# Reading a nanobody interface on a bacterial dehydratase, one variant at a time

The surface covered here is mostly helical and strongly charged. Glutamates dominate it, with lysine, arginine and histidine set among them, a few greasy side chains between, and a lysine from a nearby loop at the edge. A binder therefore has to pair charges and still find something to pack against. The target is a putative pterin-4-alpha-carbinolamine dehydratase from bacteria, a family known for helping to recycle a pterin cofactor.

The binder is a nanobody. Every structure and every binding effect described below was computed; none was measured.

Target sequence: MQELCKSQCEPCRVGAPVLPKAEQLQLLEGLDGWQVIEVDGIEQVTKFFDFKNYIQAMEFTNHIAELAEKHGHHPAILTEWGKVTVTWWTHKIKGLHKNDFIMAAHTQEIYHQRIEEALANI

Starting nanobody: QVKLEESGGGLVQAGGSLRLSCAASGSISRITSMGWFRQAPGKEREFVADINFRYRYIYYADSVKGRFTIYRDNYKNTVYLQMNSLKPEDTAVYYCNAFEYSGSTHYWGQGTQVTVSS

The two are predicted to dock like this:
């Protein structure tokens, strides 16, 4: 991941600034259905995704895991029957970085592509 | 070890087309995806396109959607980037990337220059 975003220049720096609220809101304008939440004082960006069954939810989960590993930036993923919740934040700064929104955009793109492929095969 | 060899870069006028090729050789059986990144002078390297072999999904940067097409030739272990409707802002060195998920390992090509003149 660090290779895909500007934070690649900052990944080794503990104490890099968290993304200001105004910038968070601007980035959220392009990410329909994503929300910023706070858990134990740490801001995170999250969205849940619907699927027909558990198998499709697990396939999406594993696809996001591969995306995360390739980009070197990892989310929390909660997989339930017919639902997957994906939550991004930057552990080193204990908050949100532009990387988190870049990864959210990739997550959303994967979901949209998977849904389009499912419709085309029906 | 995986070796990536890029080709197809060059000089082209705006509105023109180029096709980049990336041939993979060596221990390629565990490669799970291949794709393209680019870096313009004075800018950070940015994602362009990727094809995931395991899930058979294709991803594009917003700036190239509808103009660029990534595709794979399974028989030759080669990934192509067809670039149409080229713009001066597409000028960059284009790097091929291959990813091995099980080892969390990236492999990079040497880069090929694409220059789009107005």

Residues are numbered sequentially along each chain, so nanobody positions may differ from standard antibody schemes. In the starting model, the binder's CDR2 supplied much of the interface. Asp50 formed a salt bridge with the target's Lys70, and Arg54 formed one with its Glu66. In CDR3, Phe99 lay against the target's Glu69 and Lys70.

## 1. Tyr55, Tyr57 and Ser102

The first variant put valine in place of Tyr55, phenylalanine in place of Tyr57 and glycine in place of Ser102. In CDR2, Tyr55 had rested on the target's His63 and Glu66, and Tyr57 on His63, Gln113, Arg114 and Glu117. Ser102, in CDR3, had no steady contact.

Predicted affinity was far lower, so the starting design remained the running best. The model gave no reliable placement for the new residues. With three changes made together, the loss can't be assigned to any one of them.

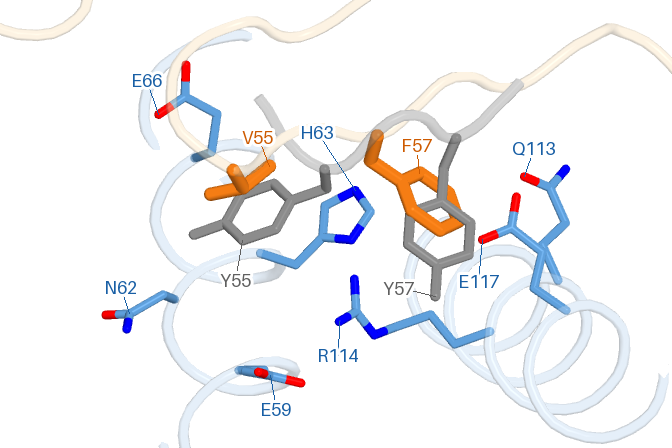
Valine in place of Tyr55 and phenylalanine in place of Tyr57, with old side chains in gray, new ones in orange and target residues, including His63, Glu66 and Arg114, in blue. Here and below, any dashes link polar atoms that lie close in one sampled model; the discussion ignores those that don't recur across predictions.

## 2. Tyr55, Tyr57 and Ile58

This variant, also built on the starting design, had valine in place of Tyr55, phenylalanine in place of Tyr57 and alanine in place of Ile58. The two tyrosines had the contacts just described, while the backbone of Ile58 hydrogen-bonded to the target's Gln113.

Predicted affinity was far higher, and all three changes were carried forward in a new running best. Val55 now sat against Asn62 and His63, Phe57 kept all of its neighbors, and Ala58 made only slight contact with Gln113. Elsewhere, binder residues Glu46 and Phe47 reached the target's Lys6, while Thr32 and Ser104 lost hydrogen bonds to Glu66 and Glu69. These contacts don't explain so large a gain, and the changes were not separated.

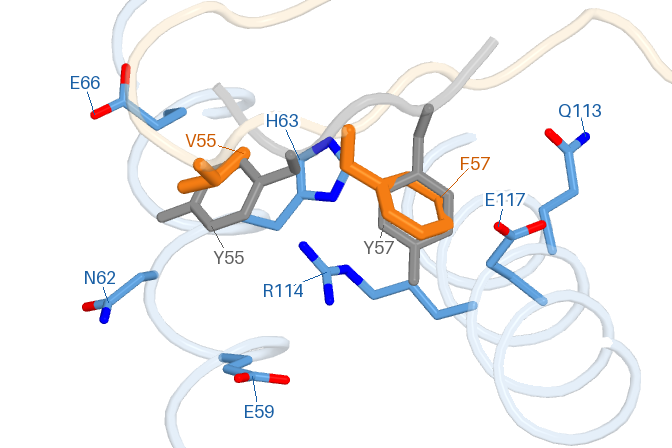
Valine in place of Tyr55 and phenylalanine in place of Tyr57, shown with target residues His63, Glu66, Gln113 and Arg114.

## 3. Ser33, Val55 and Phe99

Next came alanine in place of Ser33, isoleucine in place of Val55 and tyrosine in place of Phe99. Ser33, in CDR1, had hydrogen-bonded to the target's Lys70; Val55 packed against Asn62 and His63, and Phe99 against Glu69 and Lys70.

The variant fell far below the running best in predicted affinity and was set aside. Its binding position was too uncertain for new contacts to be read. Alanine can't replace the serine's side-chain hydrogen bond, which may have contributed, but the other two changes could matter as much.

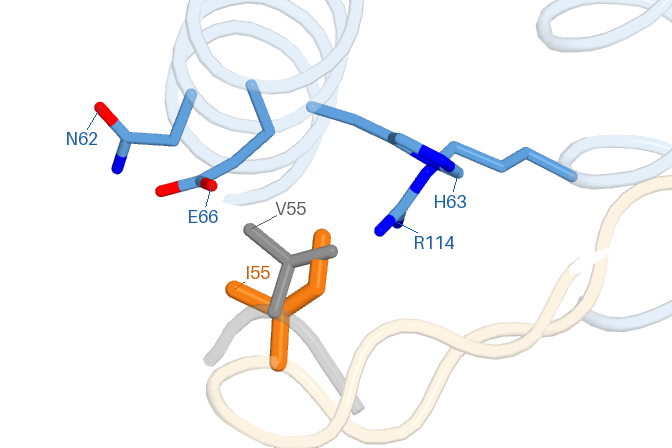
Isoleucine in place of Val55, the variant laid onto the earlier design's pose, with target residues Asn62, His63, Glu66 and Arg114.

## 4. Val55, Phe57 and Tyr101

Here phenylalanine took the place of Val55, isoleucine the place of Phe57, and phenylalanine the place of Tyr101. Val55 had touched the target's Asn62 and His63; Phe57 lay on His63, Gln113, Arg114 and Glu117; Tyr101, in CDR3, packed against Glu69.

Predicted affinity was essentially unchanged, and the running best stayed in place. Phe55 added Glu59 to its neighbors, Ile57 lost Gln113, and Phe101 reached Glu66 as well as Glu69. Contacts gained by the larger Phe55 may have offset those lost by the smaller Ile57, though the group doesn't prove it.

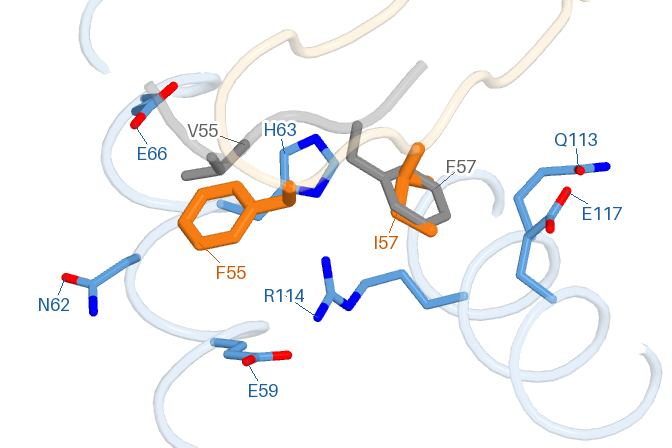
Phenylalanine in place of Val55 and isoleucine in place of Phe57, with target residues Glu59, His63, Gln113 and Glu117.

## 5. Arg54, Tyr59 and Phe99

This variant combined glutamine in place of Arg54, asparagine in place of Tyr59 and proline in place of Phe99. Arg54 had formed a salt bridge with the target's Glu66. Tyr59 hydrogen-bonded to the target's His106 and packed on Ile110, and Phe99 lay against Glu69 and Lys70.

The result was a far lower predicted affinity, and nothing was carried forward. No dependable interface emerged from the model. Neutral glutamine can't form the salt bridge, and both aromatic rings were gone too, so the cause remains shared.

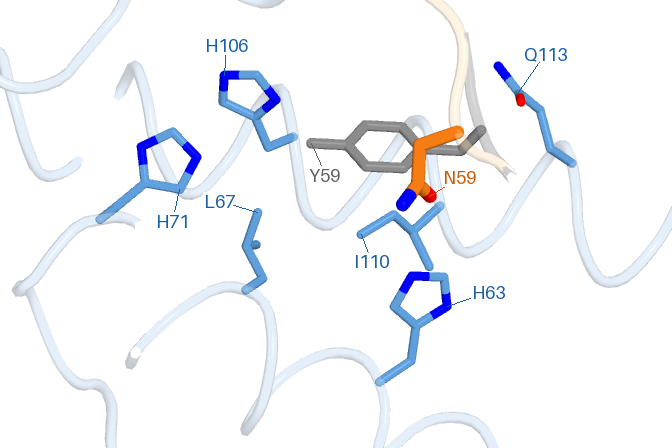
Asparagine in place of Tyr59, the variant laid onto the earlier design's pose, with target residues His106, Ile110 and Gln113.

## 6. Phe57

A single change put isoleucine in place of Phe57, the CDR2 residue packed among the target's His63, Gln113, Arg114 and Glu117.

On its own, the change made predicted affinity far lower, and Phe57 was kept. The new side chain had no trustworthy position. Isoleucine is hydrophobic but lacks a flat aromatic ring, which this site probably uses. The same residue had been tolerated in variant 4 alongside Phe55 and Phe101, so its cost seems to depend on its surroundings.

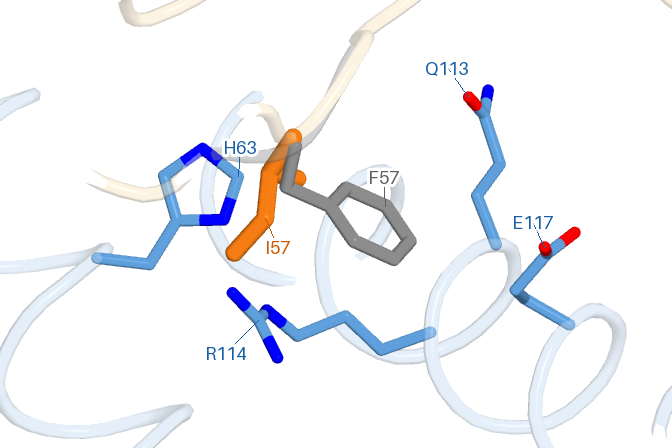
Isoleucine in place of Phe57, the variant laid onto the earlier design's pose, with target residues His63, Gln113, Arg114 and Glu117.

## 7. Arg54

Lysine in place of Arg54 preserved the positive charge at a CDR2 position that both packed against the target's Glu66 and formed a salt bridge with it.

Predicted affinity came out far lower, leaving the running best as it was. Lys54 made only marginal contact with Glu66, and the salt bridge was lost. Positive charge alone was apparently not enough; arginine's larger, flatter charged group probably suits this glutamate better.

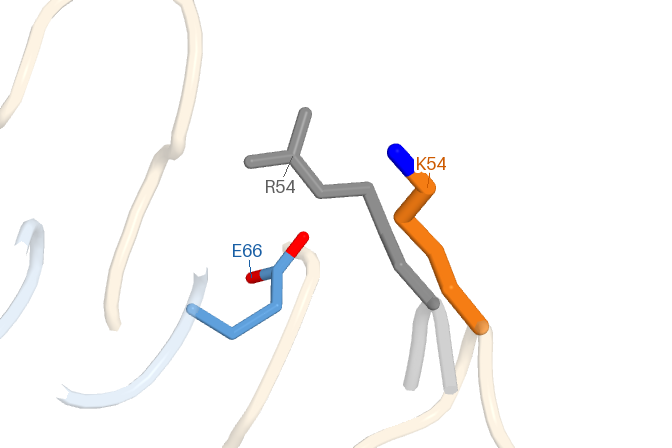
Lysine in place of Arg54, with the target's Glu66.

## 8. Phe57

This variant had tyrosine in place of Phe57, the same residue the starting design carried there. Phe57 was in contact with the target's His63, Gln113, Arg114 and Glu117.

The running best held, because predicted affinity was far lower with tyrosine. The modelled interface was not dependable. The only chemical difference is a hydroxyl group, which may be poorly accommodated here, yet Tyr57 had touched the same four residues in the starting design. The contacts don't settle the matter.

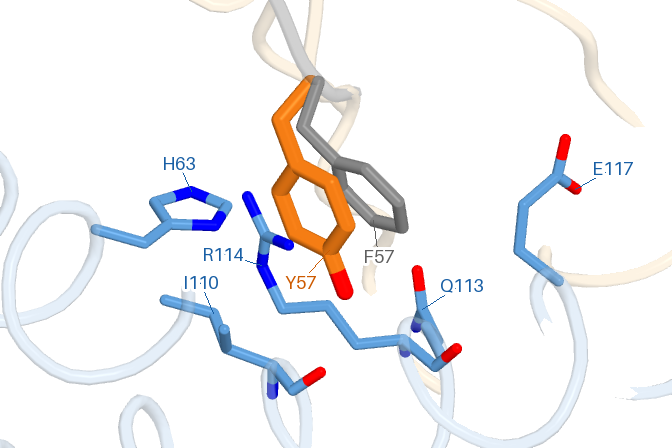
Tyrosine in place of Phe57, the variant laid onto the earlier design's pose, with target residues His63, Ile110, Gln113, Arg114 and Glu117.

## 9. Tyr59

Aspartate in place of Tyr59 altered a CDR2 residue that hydrogen-bonded to the target's His106 and packed on its Ile110.

Predicted affinity dropped by a large margin, and Tyr59 was retained. No new contacts could be assigned with any certainty. Aspartate is small and charged, a poor substitute for an aromatic ring against a hydrophobic isoleucine, which probably accounts for at least part of the loss.

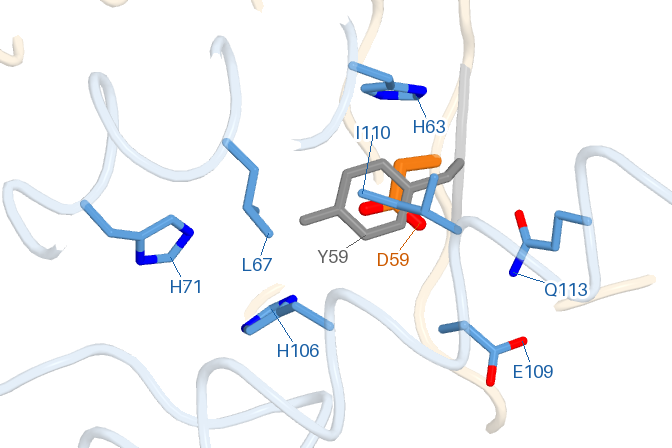
Aspartate in place of Tyr59, the variant laid onto the earlier design's pose, with target residues His106, Glu109 and Ile110.

## 10. Arg54, Val55 and Phe99

Three changes came together: glycine in place of Arg54, leucine in place of Val55 and leucine in place of Phe99. Arg54 had its salt bridge with the target's Glu66, Val55 its packing on Asn62 and His63, and Phe99 its packing on Glu69 and Lys70.

Far lower predicted affinity followed, and the running best was unchanged. The variant's placement on the target was unreliable. Glycine has no side chain with which to pair Glu66, a likely contributor, but the two leucines were never tested apart from it.

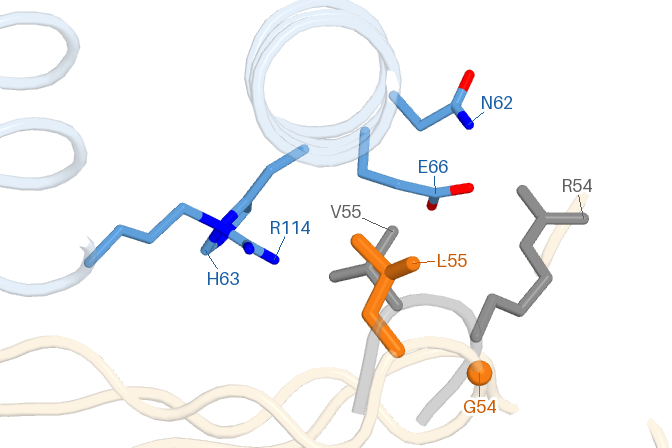
Glycine in place of Arg54 and leucine in place of Val55, the variant laid onto the earlier design's pose, with target residues Asn62, His63 and Glu66.

## 11. Val55

Glutamine in place of Val55 tested a polar side chain where valine had packed against the target's Asn62 and His63.

This variant too had far lower predicted affinity, and Val55 stayed. Gln55 still touched His63 but no longer Asn62. Binder residues Asn52 and Arg54 lost packing on Glu66, and Phe47 lost the target's His106, although Tyr101 regained contact with Glu66 and Ser104 its hydrogen bond to Glu69. Glutamine's polar end is probably less at ease than valine in this packed spot.

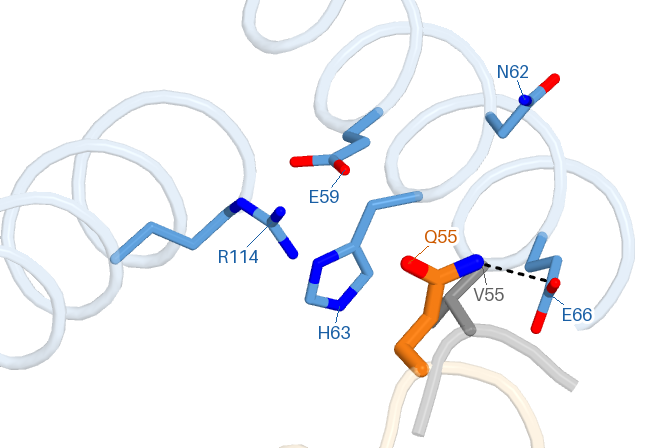
Glutamine in place of Val55, with target residues Glu59, Asn62, His63, Glu66 and Arg114.

## 12. Asp50

Serine in place of Asp50 changed the CDR2 residue that formed a salt bridge with the target's Lys70.

Without the aspartate, predicted affinity was far lower, and the running best kept it. The model no longer offered a firm binding position. Serine is neutral and can't form a salt bridge, so Lys70 was probably left without its charged partner.

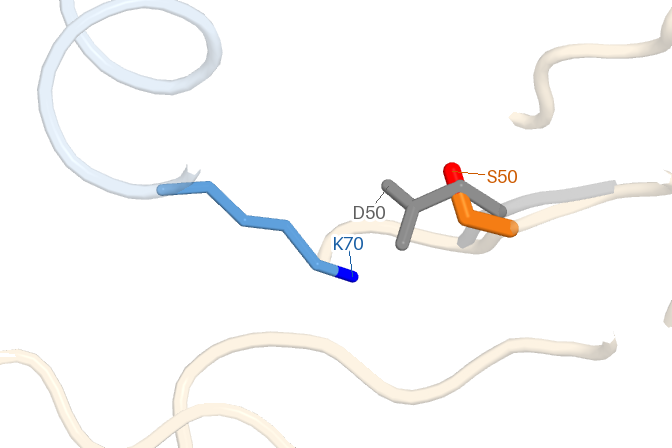
Serine in place of Asp50, the variant laid onto the earlier design's pose, with the target's Lys70.

## 13. Arg54

Phenylalanine in place of Arg54 exchanged a charged side chain for an aromatic one, at the position paired with the target's Glu66.

Predicted affinity was again far lower, and Arg54 remained. The position of Phe54 couldn't be trusted. A hydrophobic ring can't neutralize a glutamate, which is the likeliest reason for the loss.

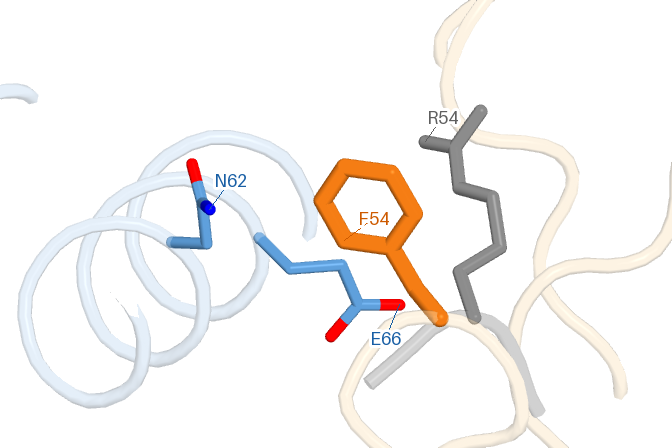
Phenylalanine in place of Arg54, with target residues Asn62 and Glu66.

## 14. Arg54

Serine in place of Arg54 put a short, neutral side chain at the same position, where arginine had both packed on and paired with the target's Glu66.

The running best survived this change as well: predicted affinity was far lower. The modelled interface was too uncertain to interpret. Serine lacks both the charge and the length of arginine, so the salt bridge was probably lost.

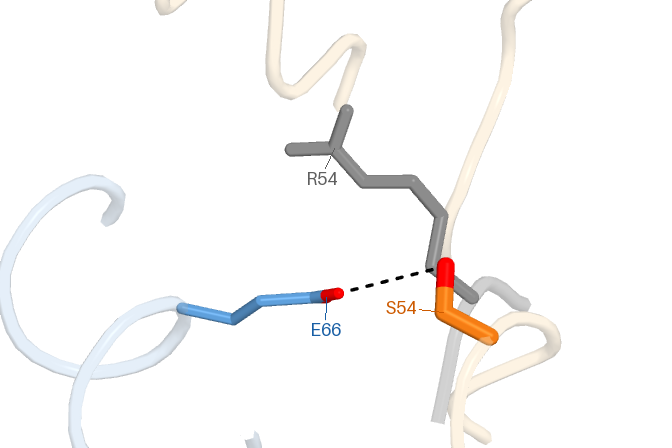
Serine in place of Arg54, with the target's Glu66.

## 15. Val55, Phe57 and Asn97

This variant carried serine in place of Val55, aspartate in place of Phe57 and glutamine in place of Asn97. Val55 packed on the target's Asn62 and His63, and Phe57 on His63, Gln113, Arg114 and Glu117. Asn97, in CDR3, hydrogen-bonded to Lys70.

Predicted affinity was far lower, and none of the changes was kept. No clear contacts replaced the old ones. Two hydrophobic side chains had become polar or charged, which probably weakened the packing, but the share owed to each change is unknown.

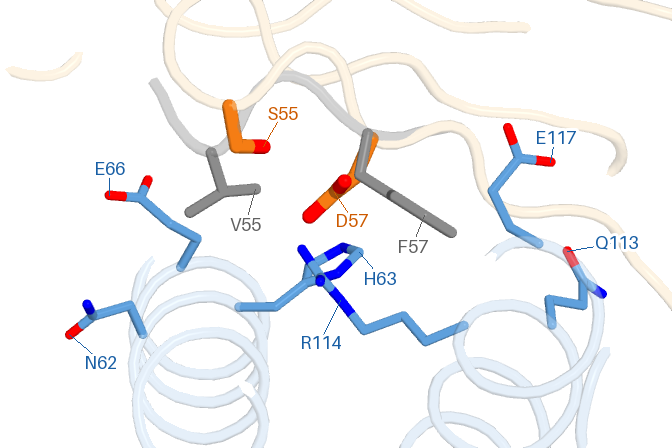
Serine in place of Val55 and aspartate in place of Phe57, the variant laid onto the earlier design's pose, with target residues Asn62, His63, Arg114 and Glu117.

## 16. Phe57

Glycine in place of Phe57 removed the whole side chain that had packed among the target's His63, Gln113, Arg114 and Glu117.

The predicted affinity of this variant was far lower, so Phe57 stayed in the running best. The model didn't hold a convincing interface. Glycine has nothing to fill the space left by the ring, and the lost packing is the probable cause.

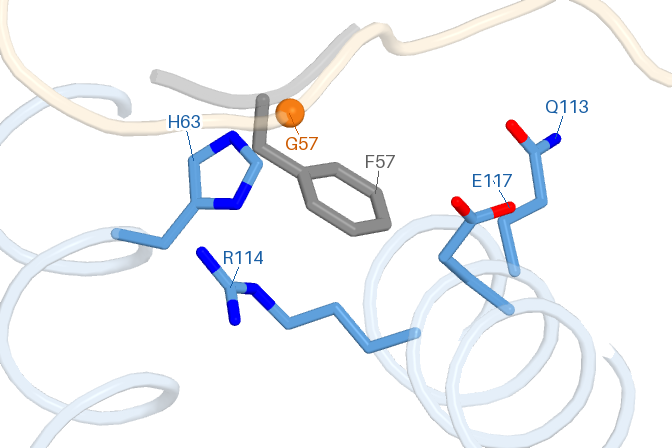
Glycine in place of Phe57, the variant laid onto the earlier design's pose, with target residues His63, Gln113, Arg114 and Glu117.

## 17. Asn52, Tyr59 and Phe99

Tyrosine in place of Asn52, glycine in place of Tyr59 and leucine in place of Phe99 were combined. Asn52 had hydrogen-bonded to the target's Glu66, Tyr59 to the target's His106, with packing on Ile110, and Phe99 had packed on Glu69 and Lys70.

The combination had far lower predicted affinity, and the running best was retained. Its contacts could not be resolved. The loss of two aromatic rings may have hurt, but the larger residue at position 52 is just as open to suspicion.

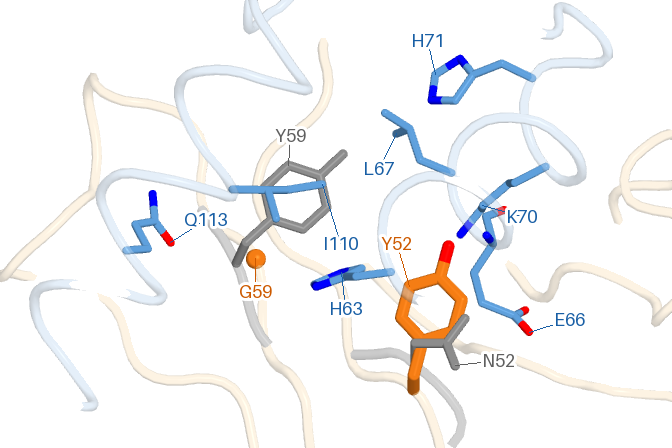
Tyrosine in place of Asn52 and glycine in place of Tyr59, the variant laid onto the earlier design's pose, with target residues Glu66, Lys70 and Ile110.

## 18. His106 of the binder

Asparagine in place of the binder's His106 changed a CDR3 residue whose side chain hydrogen-bonded to the backbone of the target's Lys70 and also packed on that lysine.

Predicted affinity was far higher, and Asn106 entered the new running best. It kept the hydrogen bond to the Lys70 backbone but not the packing. The smaller polar side chain evidently sufficed for that bond in the model; why it should be so much better than histidine, the contacts don't show.

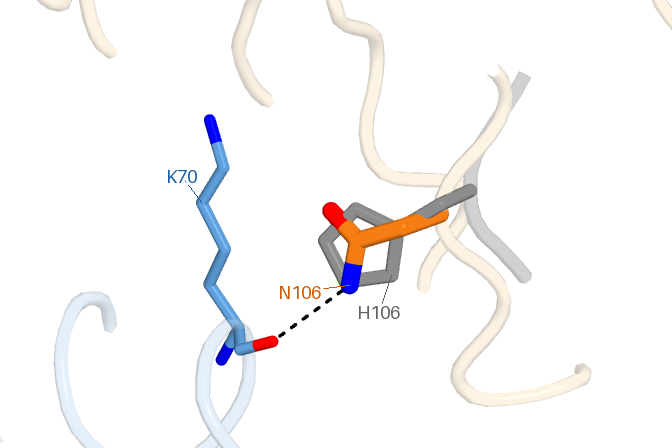
Asparagine in place of the binder's His106, with the target's Lys70.

## 19. Asn52, Val55 and Asn106

The next variant had serine in place of Asn52, tyrosine in place of Val55 and histidine in place of Asn106. Asn52 both hydrogen-bonded to and packed on the target's Glu66, Val55 packed on Asn62 and His63, and Asn106 hydrogen-bonded to the backbone of Lys70.

Predicted affinity was far lower, leaving the running best intact. No secure contacts were modelled for the three new residues. Variant 18 had already shown histidine to be much the weaker choice at position 106 in this setting, so its return probably contributed; what the other two changes added can't be told.

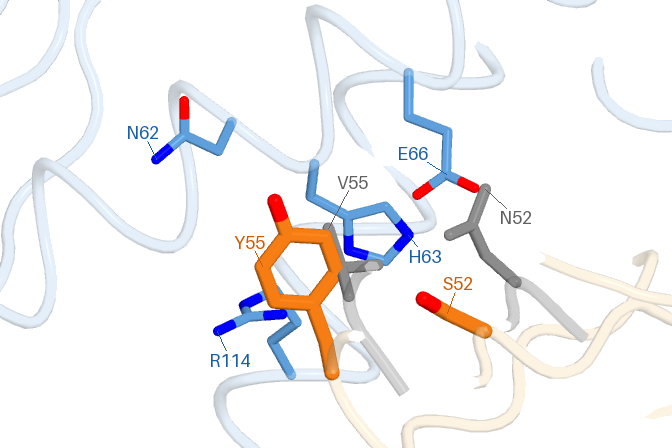
Serine in place of Asn52 and tyrosine in place of Val55, with target residues Asn62, His63, Glu66 and Arg114.

## The final design

The overall best was variant 18. It differed from the starting nanobody by valine in place of Tyr55, phenylalanine in place of Tyr57, alanine in place of Ile58 and asparagine in place of His106, and its predicted affinity was far higher than the starting design's.

Final nanobody: QVKLEESGGGLVQAGGSLRLSCAASGSISRITSMGWFRQAPGKEREFVADINFRVRFAYYADSVKGRFTIYRDNYKNTVYLQMNSLKPEDTAVYYCNAFEYSGSTNYWGQGTQVTVSS

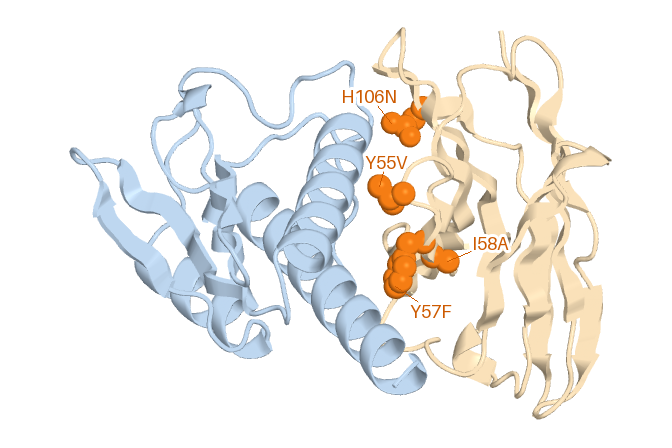
The whole final complex, with the target in pale blue, the binder in pale orange and the side chains that differ from the start as orange spheres.

## What this target wants from a binder

The predictions favor a binder that matches the target's charges precisely and fills the space between them with well-fitted hydrophobic side chains. Position 54 called for arginine to pair with Glu66: lysine, phenylalanine and serine each failed alone, and glutamine and glycine failed in groups. Position 50 favored aspartate opposite Lys70, although serine was the only alternative tried.

Position 57 favored phenylalanine among His63, Gln113, Arg114 and Glu117. Tyrosine, isoleucine and glycine each lowered predicted affinity greatly when tried singly in the improved design, although isoleucine was tolerated beside Phe55 and Phe101. At position 55, valine suited Asn62 and His63, and glutamine alone did not. Phenylalanine held its own there in a group, while isoleucine, leucine, serine and tyrosine appeared in losing groups that leave their own effects unclear. Position 59 favored tyrosine, which reached the target's His106 and Ile110; aspartate alone was a poor replacement.

At position 106 of the binder, a compact asparagine that bonds to the Lys70 backbone was preferred to histidine. Evidence is thinner for Asn52, Asn97, Phe99 and Ser33, whose replacements were tested only in groups that lost, and for Ala58, which arrived in a group that gained. Keeping them is the cautious choice. What the predictions advise against most clearly is removing the charge at position 50 or 54, or trading the ring at position 57 for a smaller side chain without compensating changes nearby.